Scientist: The target is LOC100049121 protein from Anura: MMCGGTGKQRAADTEVQEICEKVKAEFVQKSGVNSSVFEAVSYKTQVVAGTNYFIKAHIGGNKCAHLRVYKRLPHQQEVLSLDSFLLDKTMEEEIVYF

Our starting design is an antibody Fv: VH: QVQLQESGPGLVKPSETLSLTCTVSGFSINRYRWHWVRQAPGKGLEWLGVIQFLGLTFYNTPFTSRLTISVDTSKNQFSLKLSSVTAADTAVYYCARLFFIDGSHWGQGTLVTVSS VL: EIVLTQSPDFQSVTPKEKVTITCRASQSLYPFLHWYQQKPDQSPKLLIKHASTLVSGIPSRFSGSGSGTDFTLTINSLEAEDAATYYCQQSFDDPPTFGQGTKLEIK

Here is the predicted structure of the unmutated complex.
């Protein structure tokens, strides 16, 4: 895995929410968190051989998850994988690299 | 642009099942969450339940024994069935996508009257 | 479940006046509080999302504020077309809930 610079933190948009939706099944399976609340709040990007998305997602109550989603290059059809996540984050916590 | 439209009978007899369908256009229903909300005449908004694609549902507690929400992805529709209705179930029924990044989207609403 | 209590239930108002509507939540939920406007025979229309963010296309006379459990919708110079019922709604936790509504009428 190659590391690159991280992007500036941004407010979530529809594209980032689509990323969340595409990995939601895997997130539920791995985390055991199953809530109808699942809305991206903010994100950072990191350029690697592809792009890592670090997404703060509201998952209900005063709980967020930070998701690391790897988006592959266009010649790899930009396939997404949920590579890691952190639970028990608050709304106020800033996204940090992990 | 996402558009939602409710359809179904406007009159239902007591003790029968109220059945409504929401047709979604401009967006696939296999993502996000799809809600039913109702409003009795002169009253406030009451949330009924939500469905995600492939069957995850959550129903408001008073309705858990009577409410079924389902999805038909081939028609891009989701549906509501409310069994054993009484006059108290007379309301305007809305379908909605409650997603706040780009705003919420609501159907026009359909009045369902429960009467003999 | 989270209870939202609006105040007032009803207010008769004069055009160009400032109007304040409050929504109190039974537990802390900032910023997951949203405001809707509903006119007769219409579906609800989102005005303010996430406590204070004005939805695109909504006139700037509308604003929202709040923290913790206390939230406010403000109309800074009321127009006749603002006569409607207003609802707060929370998306902090399941089930989503609505306030009981505040009806504004024009004097």
């Amino acid at each position: 895995m190659m590391c690159g610079g991280t992007g500036k933190q941004r407010a979530a948009d529809t594209e980032v929410q689509e990323i969340c939706e595409k990995v939601k099944a895997e997130f539920v399976q791995k985390s055991g968190v199953n809530s109808s609340v699942f809305e991206a709040v903010s994100y950072k990007t990191q350029v690697v051989a592809g792009t890592n998305y670090f997404i703060k997602a509201h998952i209900g109550g005063n709980k967020c998850a930070h998701l690391r989603v790897y988006k592959r290059l266009p010649h790899q059809q930009e396939v997404l994988s949920l590579d890691s996540f952190l639970l028990d984050k608050t709304m106020e916590e800033e996204i940090v690299y992990f | 642009q996402v558009q939602l439209q409710e359809s179904g009978p406007g009159l239902v007899k007591p003790s029968e099942t109220l059945s409504l369908t929401c047709t979604v256009s401009g967006f696939s229903i296999n993502r996000y969450r799809w809600h039913w909300v109702r409003q009795a005449p002169g009253k406030g908004l009451e949330w009924l339940g939500v469905i995600q694609f492939l069957g995850l549902t959550f129903y408001n507690t008073p309705f858990t024994s009577r409410l079924t929400i389902s999805v038909d992805t081939s028609k891009n529709q989701f549906s509501l069935k409310l069994s054993s209705v009484t006059a108290a179930d007379t309301a305007v029924y809305y379908c909605a996508r409650l997603f706040f990044i780009d705003g919420s989207h609501w159907g026009q609403g359909t009045l369902v009257t429960v009467s003999s | 479940e989270i209870v939202l209590t609006q105040s007032p239930d009803f207010q008769s108002v004069t055009p160009k006046e400032k109007v304040t509507i409050t929504c109190r939540a039974s537990q802390s939920l900032y910023p997951f509080l949203h405001w809707y406007q509903q006119k007769p025979d219409q579906s609800p229309k989102l005005l303010i999302k996430h406590a204070s963010t004005l939805v695109s296309g909504i006139p700037s006379r509308f604003s929202g504020s709040g923290s913790g459990t206390d939230f406010t919708l403000t109309i800074n110079s009321l127009e006749a077309e603002d006569a409607a019922t207003y609802y707060c709604q929370q998306s902090f936790d399941d089930p989503p809930t609505f306030g009981q509504g505040t009806k504004l009428e024009i004097k």

How does it sit?

Colleague: All structures and binding outcomes here are computed, not measured. HC and LC mark the antibody's heavy and light chains, each numbered sequentially; unprefixed residues are the target's. HC R31 and HC R33 form salt bridges with E18 and E21 on a helix, while HC I101 reaches the strand at E39. LC F32 rests against H58 and M91, and LC F92 against G61 and N62.

Scientist: Is binding better after HC R31K with LC D94L, or not?

Colleague: Not. It's predicted to be far worse. The original residues bond with E18 and S36, but the mutant cannot be placed reliably, and neither replacement can be blamed alone.

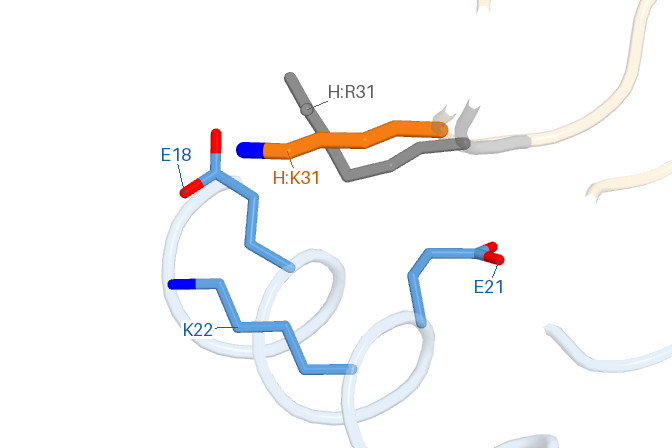
HC R31K near E18, E21 and K22, with the old side chain gray, the new orange and target residues blue. Throughout, dashed lines are the polar contacts of just the one model drawn; the text goes by what most predictions agree on, which may be fewer bonds.

Scientist: If we introduce HC R33S, should we expect improvement?

Colleague: No, expect no meaningful change. Serine gives up the E21 salt bridge and hydrogen bonds to the S36 and F38 backbones. Removing a positive charge beside K24 may compensate.

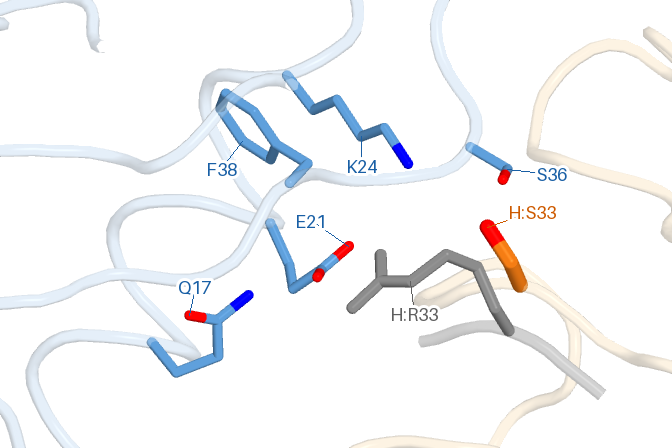
HC R33S with E21, K24, S36 and F38.

Scientist: Does LC F32L do anything to binding?

Colleague: Not really, it's predicted neutral. Leucine keeps H58 but loses M91, which LC Y30 picks up, perhaps covering for the missing ring.

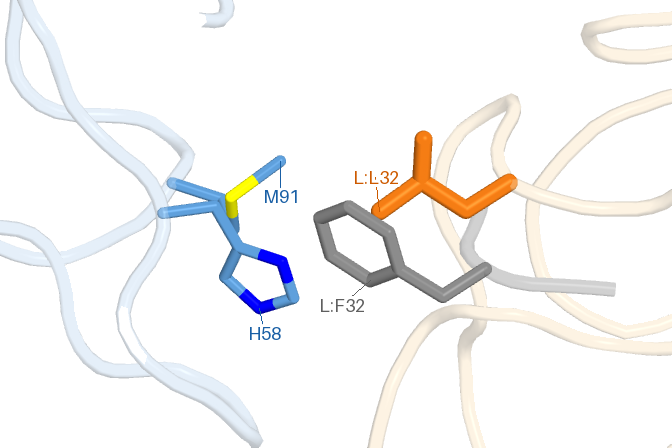
LC F32L with H58 and M91.

Scientist: How does LC F92S affect recognition?

Colleague: Predicted recognition suffers. Serine hydrogen-bonds to G61, but the ring's packing against G61 and N62 goes unreplaced, which is the likely cost.

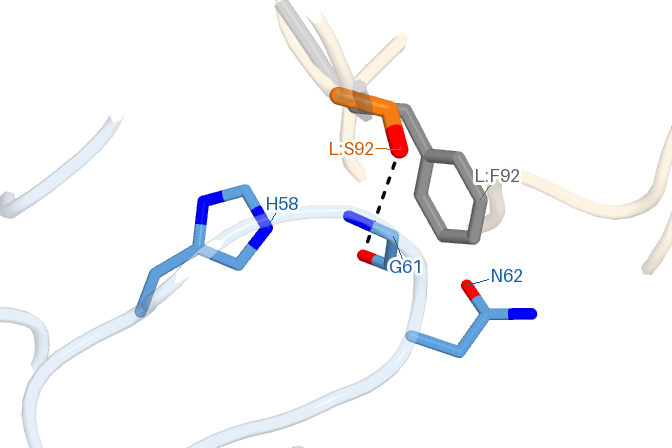
LC F92S with H58, G61 and N62.

Scientist: Would HC R33S with HC F99Q bind better or worse than the incumbent?

Colleague: Far better, as modelled, so both carry forward. Serine now hydrogen-bonds to K24, glutamine keeps phenylalanine's contact with Q17, and HC L54 gains A25. Since the serine alone is neutral, the gain presumably needs the glutamine, by itself or in partnership.

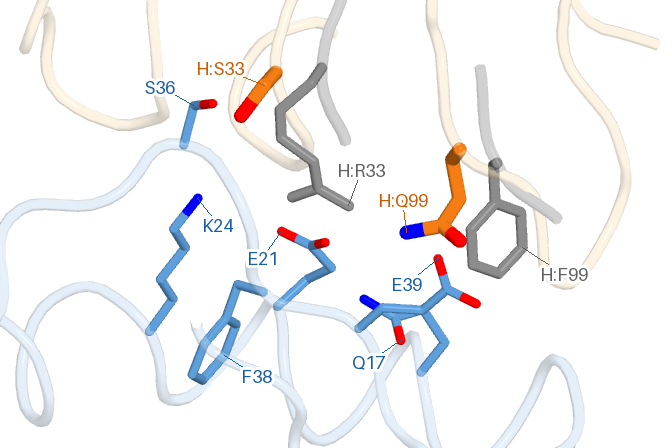
HC R33S and HC F99Q with Q17, E21, K24 and E39.

Scientist: Is complex formation favoured or disfavoured by HC F27T?

Colleague: Neither, in the prediction. Phenylalanine only grazes E18 and threonine makes no lasting contact, so little seems at stake.

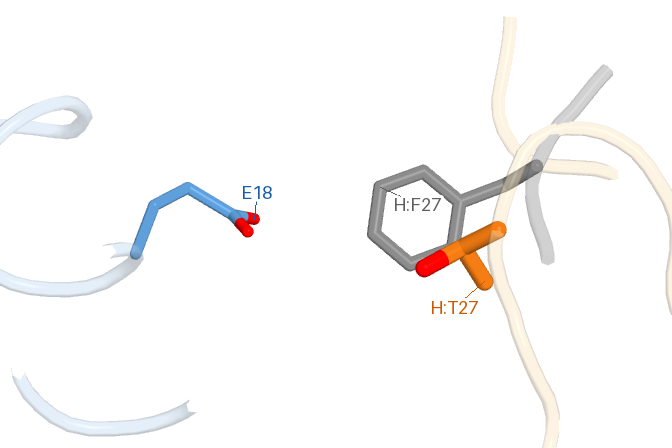
HC F27T with E18.

Scientist: Is binding better after LC D93Y?

Colleague: No, it's computed to be far worse. Tyrosine still touches G61 but loses aspartate's hydrogen bond to that backbone and its G60 packing. Those losses alone may not explain so large a drop.

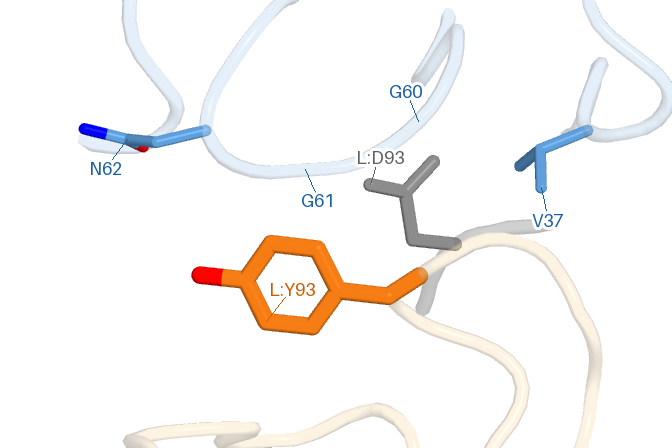
LC D93Y with G60, G61 and N62.

Scientist: Should we expect improvement from LC F92E with LC D94E?

Colleague: No, expect a steep decline. The original ring lies against G61 and N62, and the aspartate bonds with S35 and S36. The mutant has no dependable placement, leaving the cause unresolved.

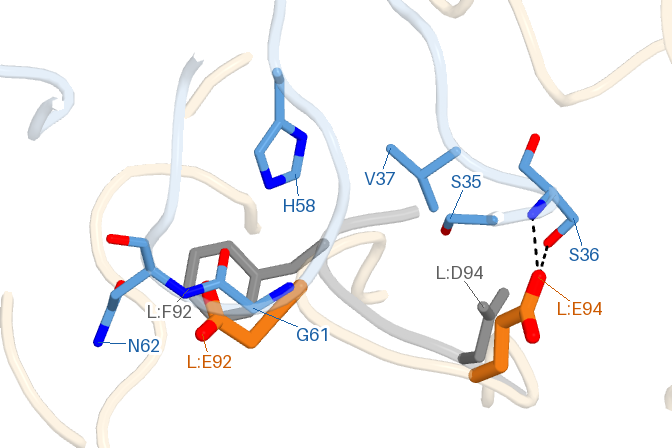
LC F92E and LC D94E with S35, S36, G61 and N62.

Scientist: Does HC F100K do anything at all?

Colleague: Yes, it greatly weakens predicted binding. Phenylalanine merely brushes E39, whereas the mutant makes a backbone hydrogen bond there. However, packing is lost elsewhere at A25, S36 and E39, suggesting a wider disturbance.

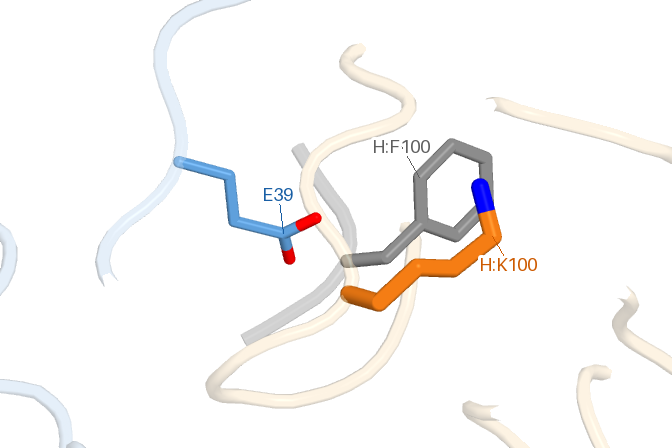
HC F100K with E39.

Scientist: Could you help me understand how LC F32H affects recognition?

Colleague: Modelled recognition suffers. Both rings touch H58 and M91, so those contacts don't explain it. As leucine is tolerated, histidine may be too polar here.

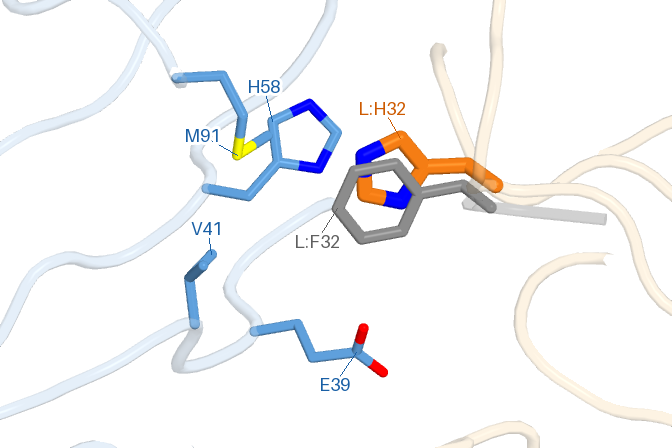
LC F32H with H58 and M91.

Scientist: Would a mutant combining HC Q52D, HC I101P, HC G103L and LC D94E bind better or worse?

Colleague: Neither; it's predicted to be about level with the incumbent. The new aspartate turns a K24 hydrogen bond into a salt bridge, leucine reaches T14, and glutamate retains S36. Proline largely surrenders isoleucine's packing against D13, Q17 and E39, so gains and losses may cancel.

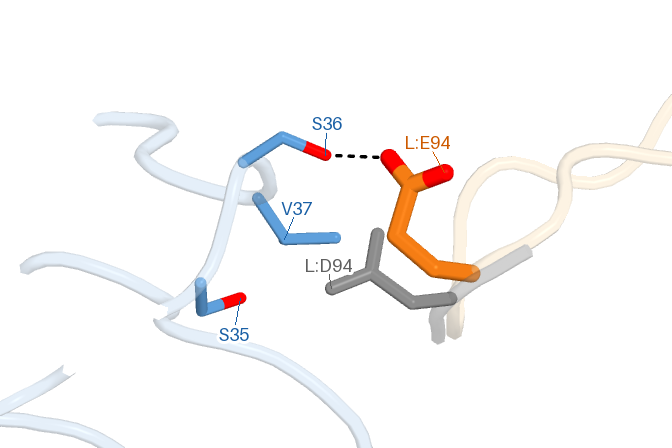
LC D94E with S35, S36 and V37.

Scientist: Is complex formation favoured by HC R31Y, HC Q52D, HC Q99F and HC D102N together?

Colleague: Predicted formation is essentially unaffected. Tyrosine forfeits the E18 salt bridge, aspartate gains one with K24, and asparagine hydrogen-bonds to T14. Phenylalanine still meets Q17, and the other replacements could mask any cost of restoring it.

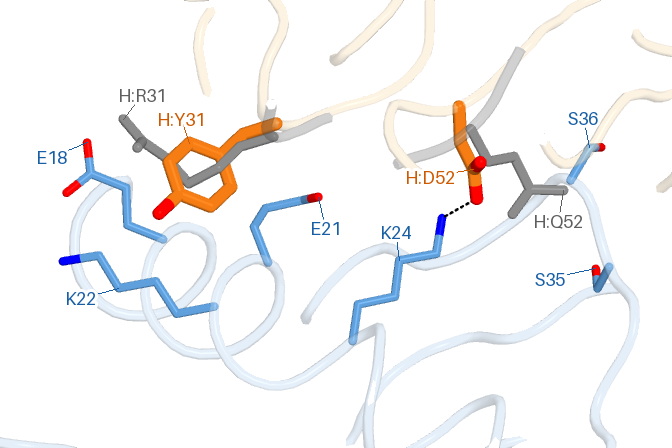
HC R31Y and HC Q52D with E18, E21, K22 and K24.

Scientist: Is binding better after LC H50R, or not?

Colleague: Not. It's predicted to be worse. Arginine converts histidine's E39 hydrogen bond into a salt bridge and bonds to the A40 backbone. But HC R31 loses its E18 bridge and LC D93 its G61 bond, possibly outweighing the local gain.

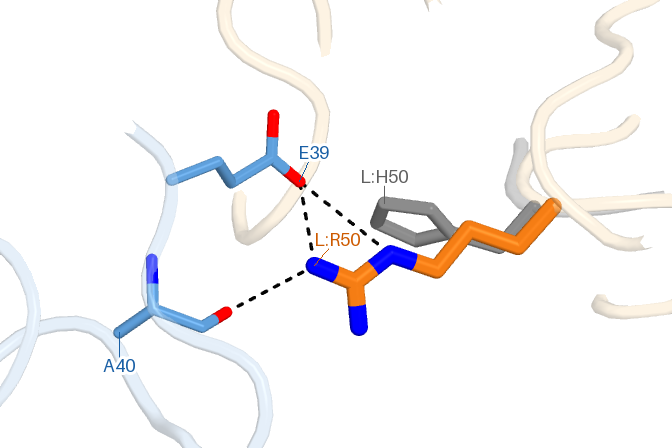
LC H50R with E39 and A40.

Scientist: If we introduce HC D102L, should the binder improve?

Colleague: Yes, improvement is expected, and this becomes the incumbent. Aspartate hardly reaches T14, while leucine lies against T14, Q17 and E18. Covering the helix and removing negative charge near E18 plausibly both help, even though HC R31 loses its salt bridge.

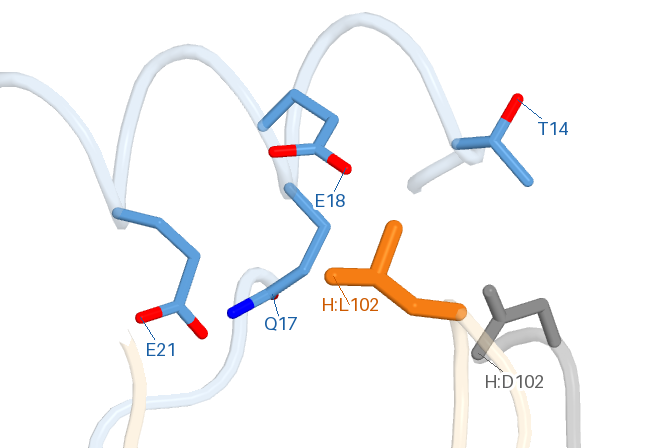
HC D102L with T14, Q17 and E18.

Scientist: Does LC F92A do anything to binding?

Colleague: Yes, it weakens it in the prediction. The backbone bond with G61 survives, but the packing there and the H58 bond disappear. Like serine, alanine seems too small to substitute unaided.

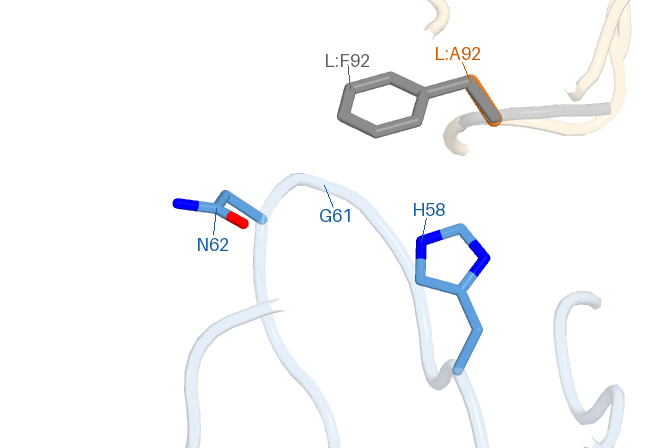
LC F92A with H58, G61 and N62.

Scientist: What does LC D93Y do to recognition in this incumbent?

Colleague: Computed recognition looks essentially the same. Tyrosine again touches G61 without the hydrogen bond, so that bond appears dispensable here. The background differs only by HC D102L, and the contacts don't explain the new tolerance.

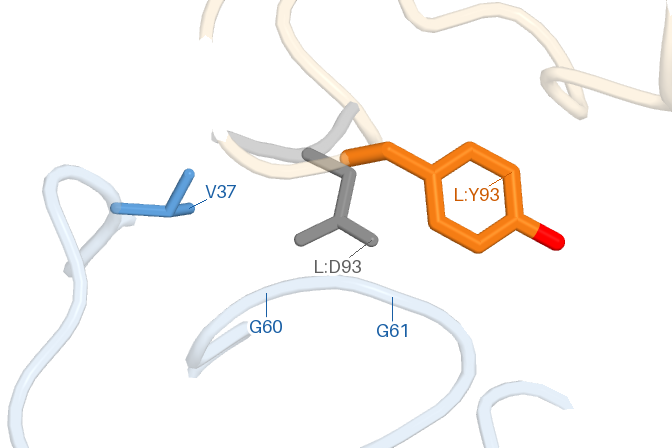
LC D93Y with V37, G60 and G61.

Scientist: Would HC R31Y, HC F53V, HC S104A and LC D94T together bind better or worse?

Colleague: Better, as predicted, and all four carry forward. Tyrosine keeps the K22 contact without arginine's like charge, which may help. Valine retains K24 and A25, while alanine, like the serine before it, has no stable contact. Threonine bonds to S36 but no longer S35, and HC F58 settles against N34, S35 and S36. No single replacement can take the credit.

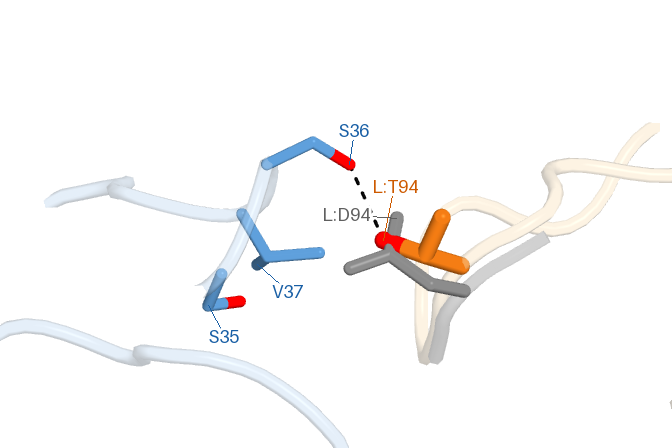
LC D94T with S35, S36 and V37.

Scientist: Is complex formation favoured or disfavoured by LC F92D with LC T94S?

Colleague: Neither, as modelled. Serine preserves the S36 bond, and aspartate keeps only the backbone bond with G61. LC Y30 now covers N62 and M91, and LC D93 meets G60, perhaps making up for the lost ring.

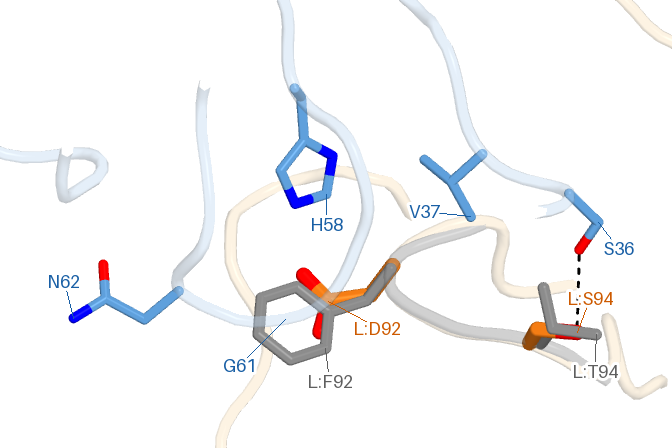
LC F92D and LC T94S with S36, H58, G61 and N62.

Scientist: Which design comes out best overall?

Colleague: The one carrying HC R31Y, HC R33S, HC F53V, HC F99Q, HC D102L, HC S104A and LC D94T. It is predicted to bind far better than the start, with a confidently modelled interface: VH: QVQLQESGPGLVKPSETLSLTCTVSGFSINYYSWHWVRQAPGKGLEWLGVIQVLGLTFYNTPFTSRLTISVDTSKNQFSLKLSSVTAADTAVYYCARLQFILGAHWGQGTLVTVSS VL: EIVLTQSPDFQSVTPKEKVTITCRASQSLYPFLHWYQQKPDQSPKLLIKHASTLVSGIPSRFSGSGSGTDFTLTINSLEAEDAATYYCQQSFDTPPTFGQGTKLEIK

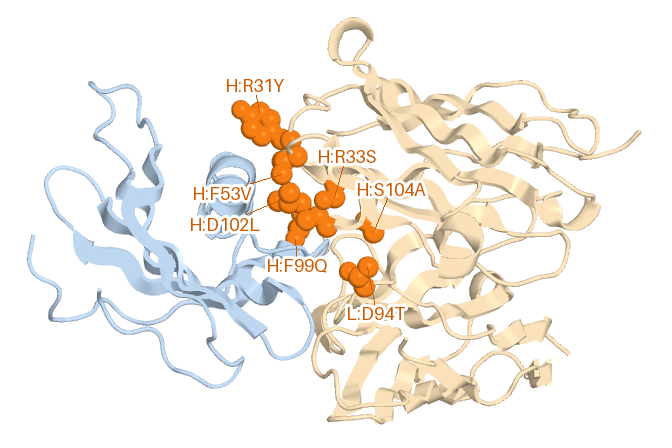
The final complex, with the target pale blue, the binder pale orange and changed side chains as orange spheres.

Scientist: So what does this target want from a binder?

Colleague: Along the helix, the predictions favour uncharged packing: HC L102 against T14, Q17 and E18, HC Y31 against K22, HC Y32 against E18 and E21, and HC V53 and HC L54 around A25. Neutral polar side chains supply hydrogen bonds, HC S33 and HC Q52 to K24, and HC Q99 to Q17 and E39, beside hydrophobic HC I101.

On the light chain, they favour a hydrophobic residue at LC 32 against H58, a ring at LC 92 unless neighbours cover that loop, and a hydrogen-bonding partner for S36 at LC 94. They discourage lysine at HC 100, arginine at LC 50, histidine at LC 32 and simply shrinking LC F92, while tyrosine at LC 93 is a risk that depends on background. Despite the target's charged surface, an added salt bridge is no guarantee of better predicted binding.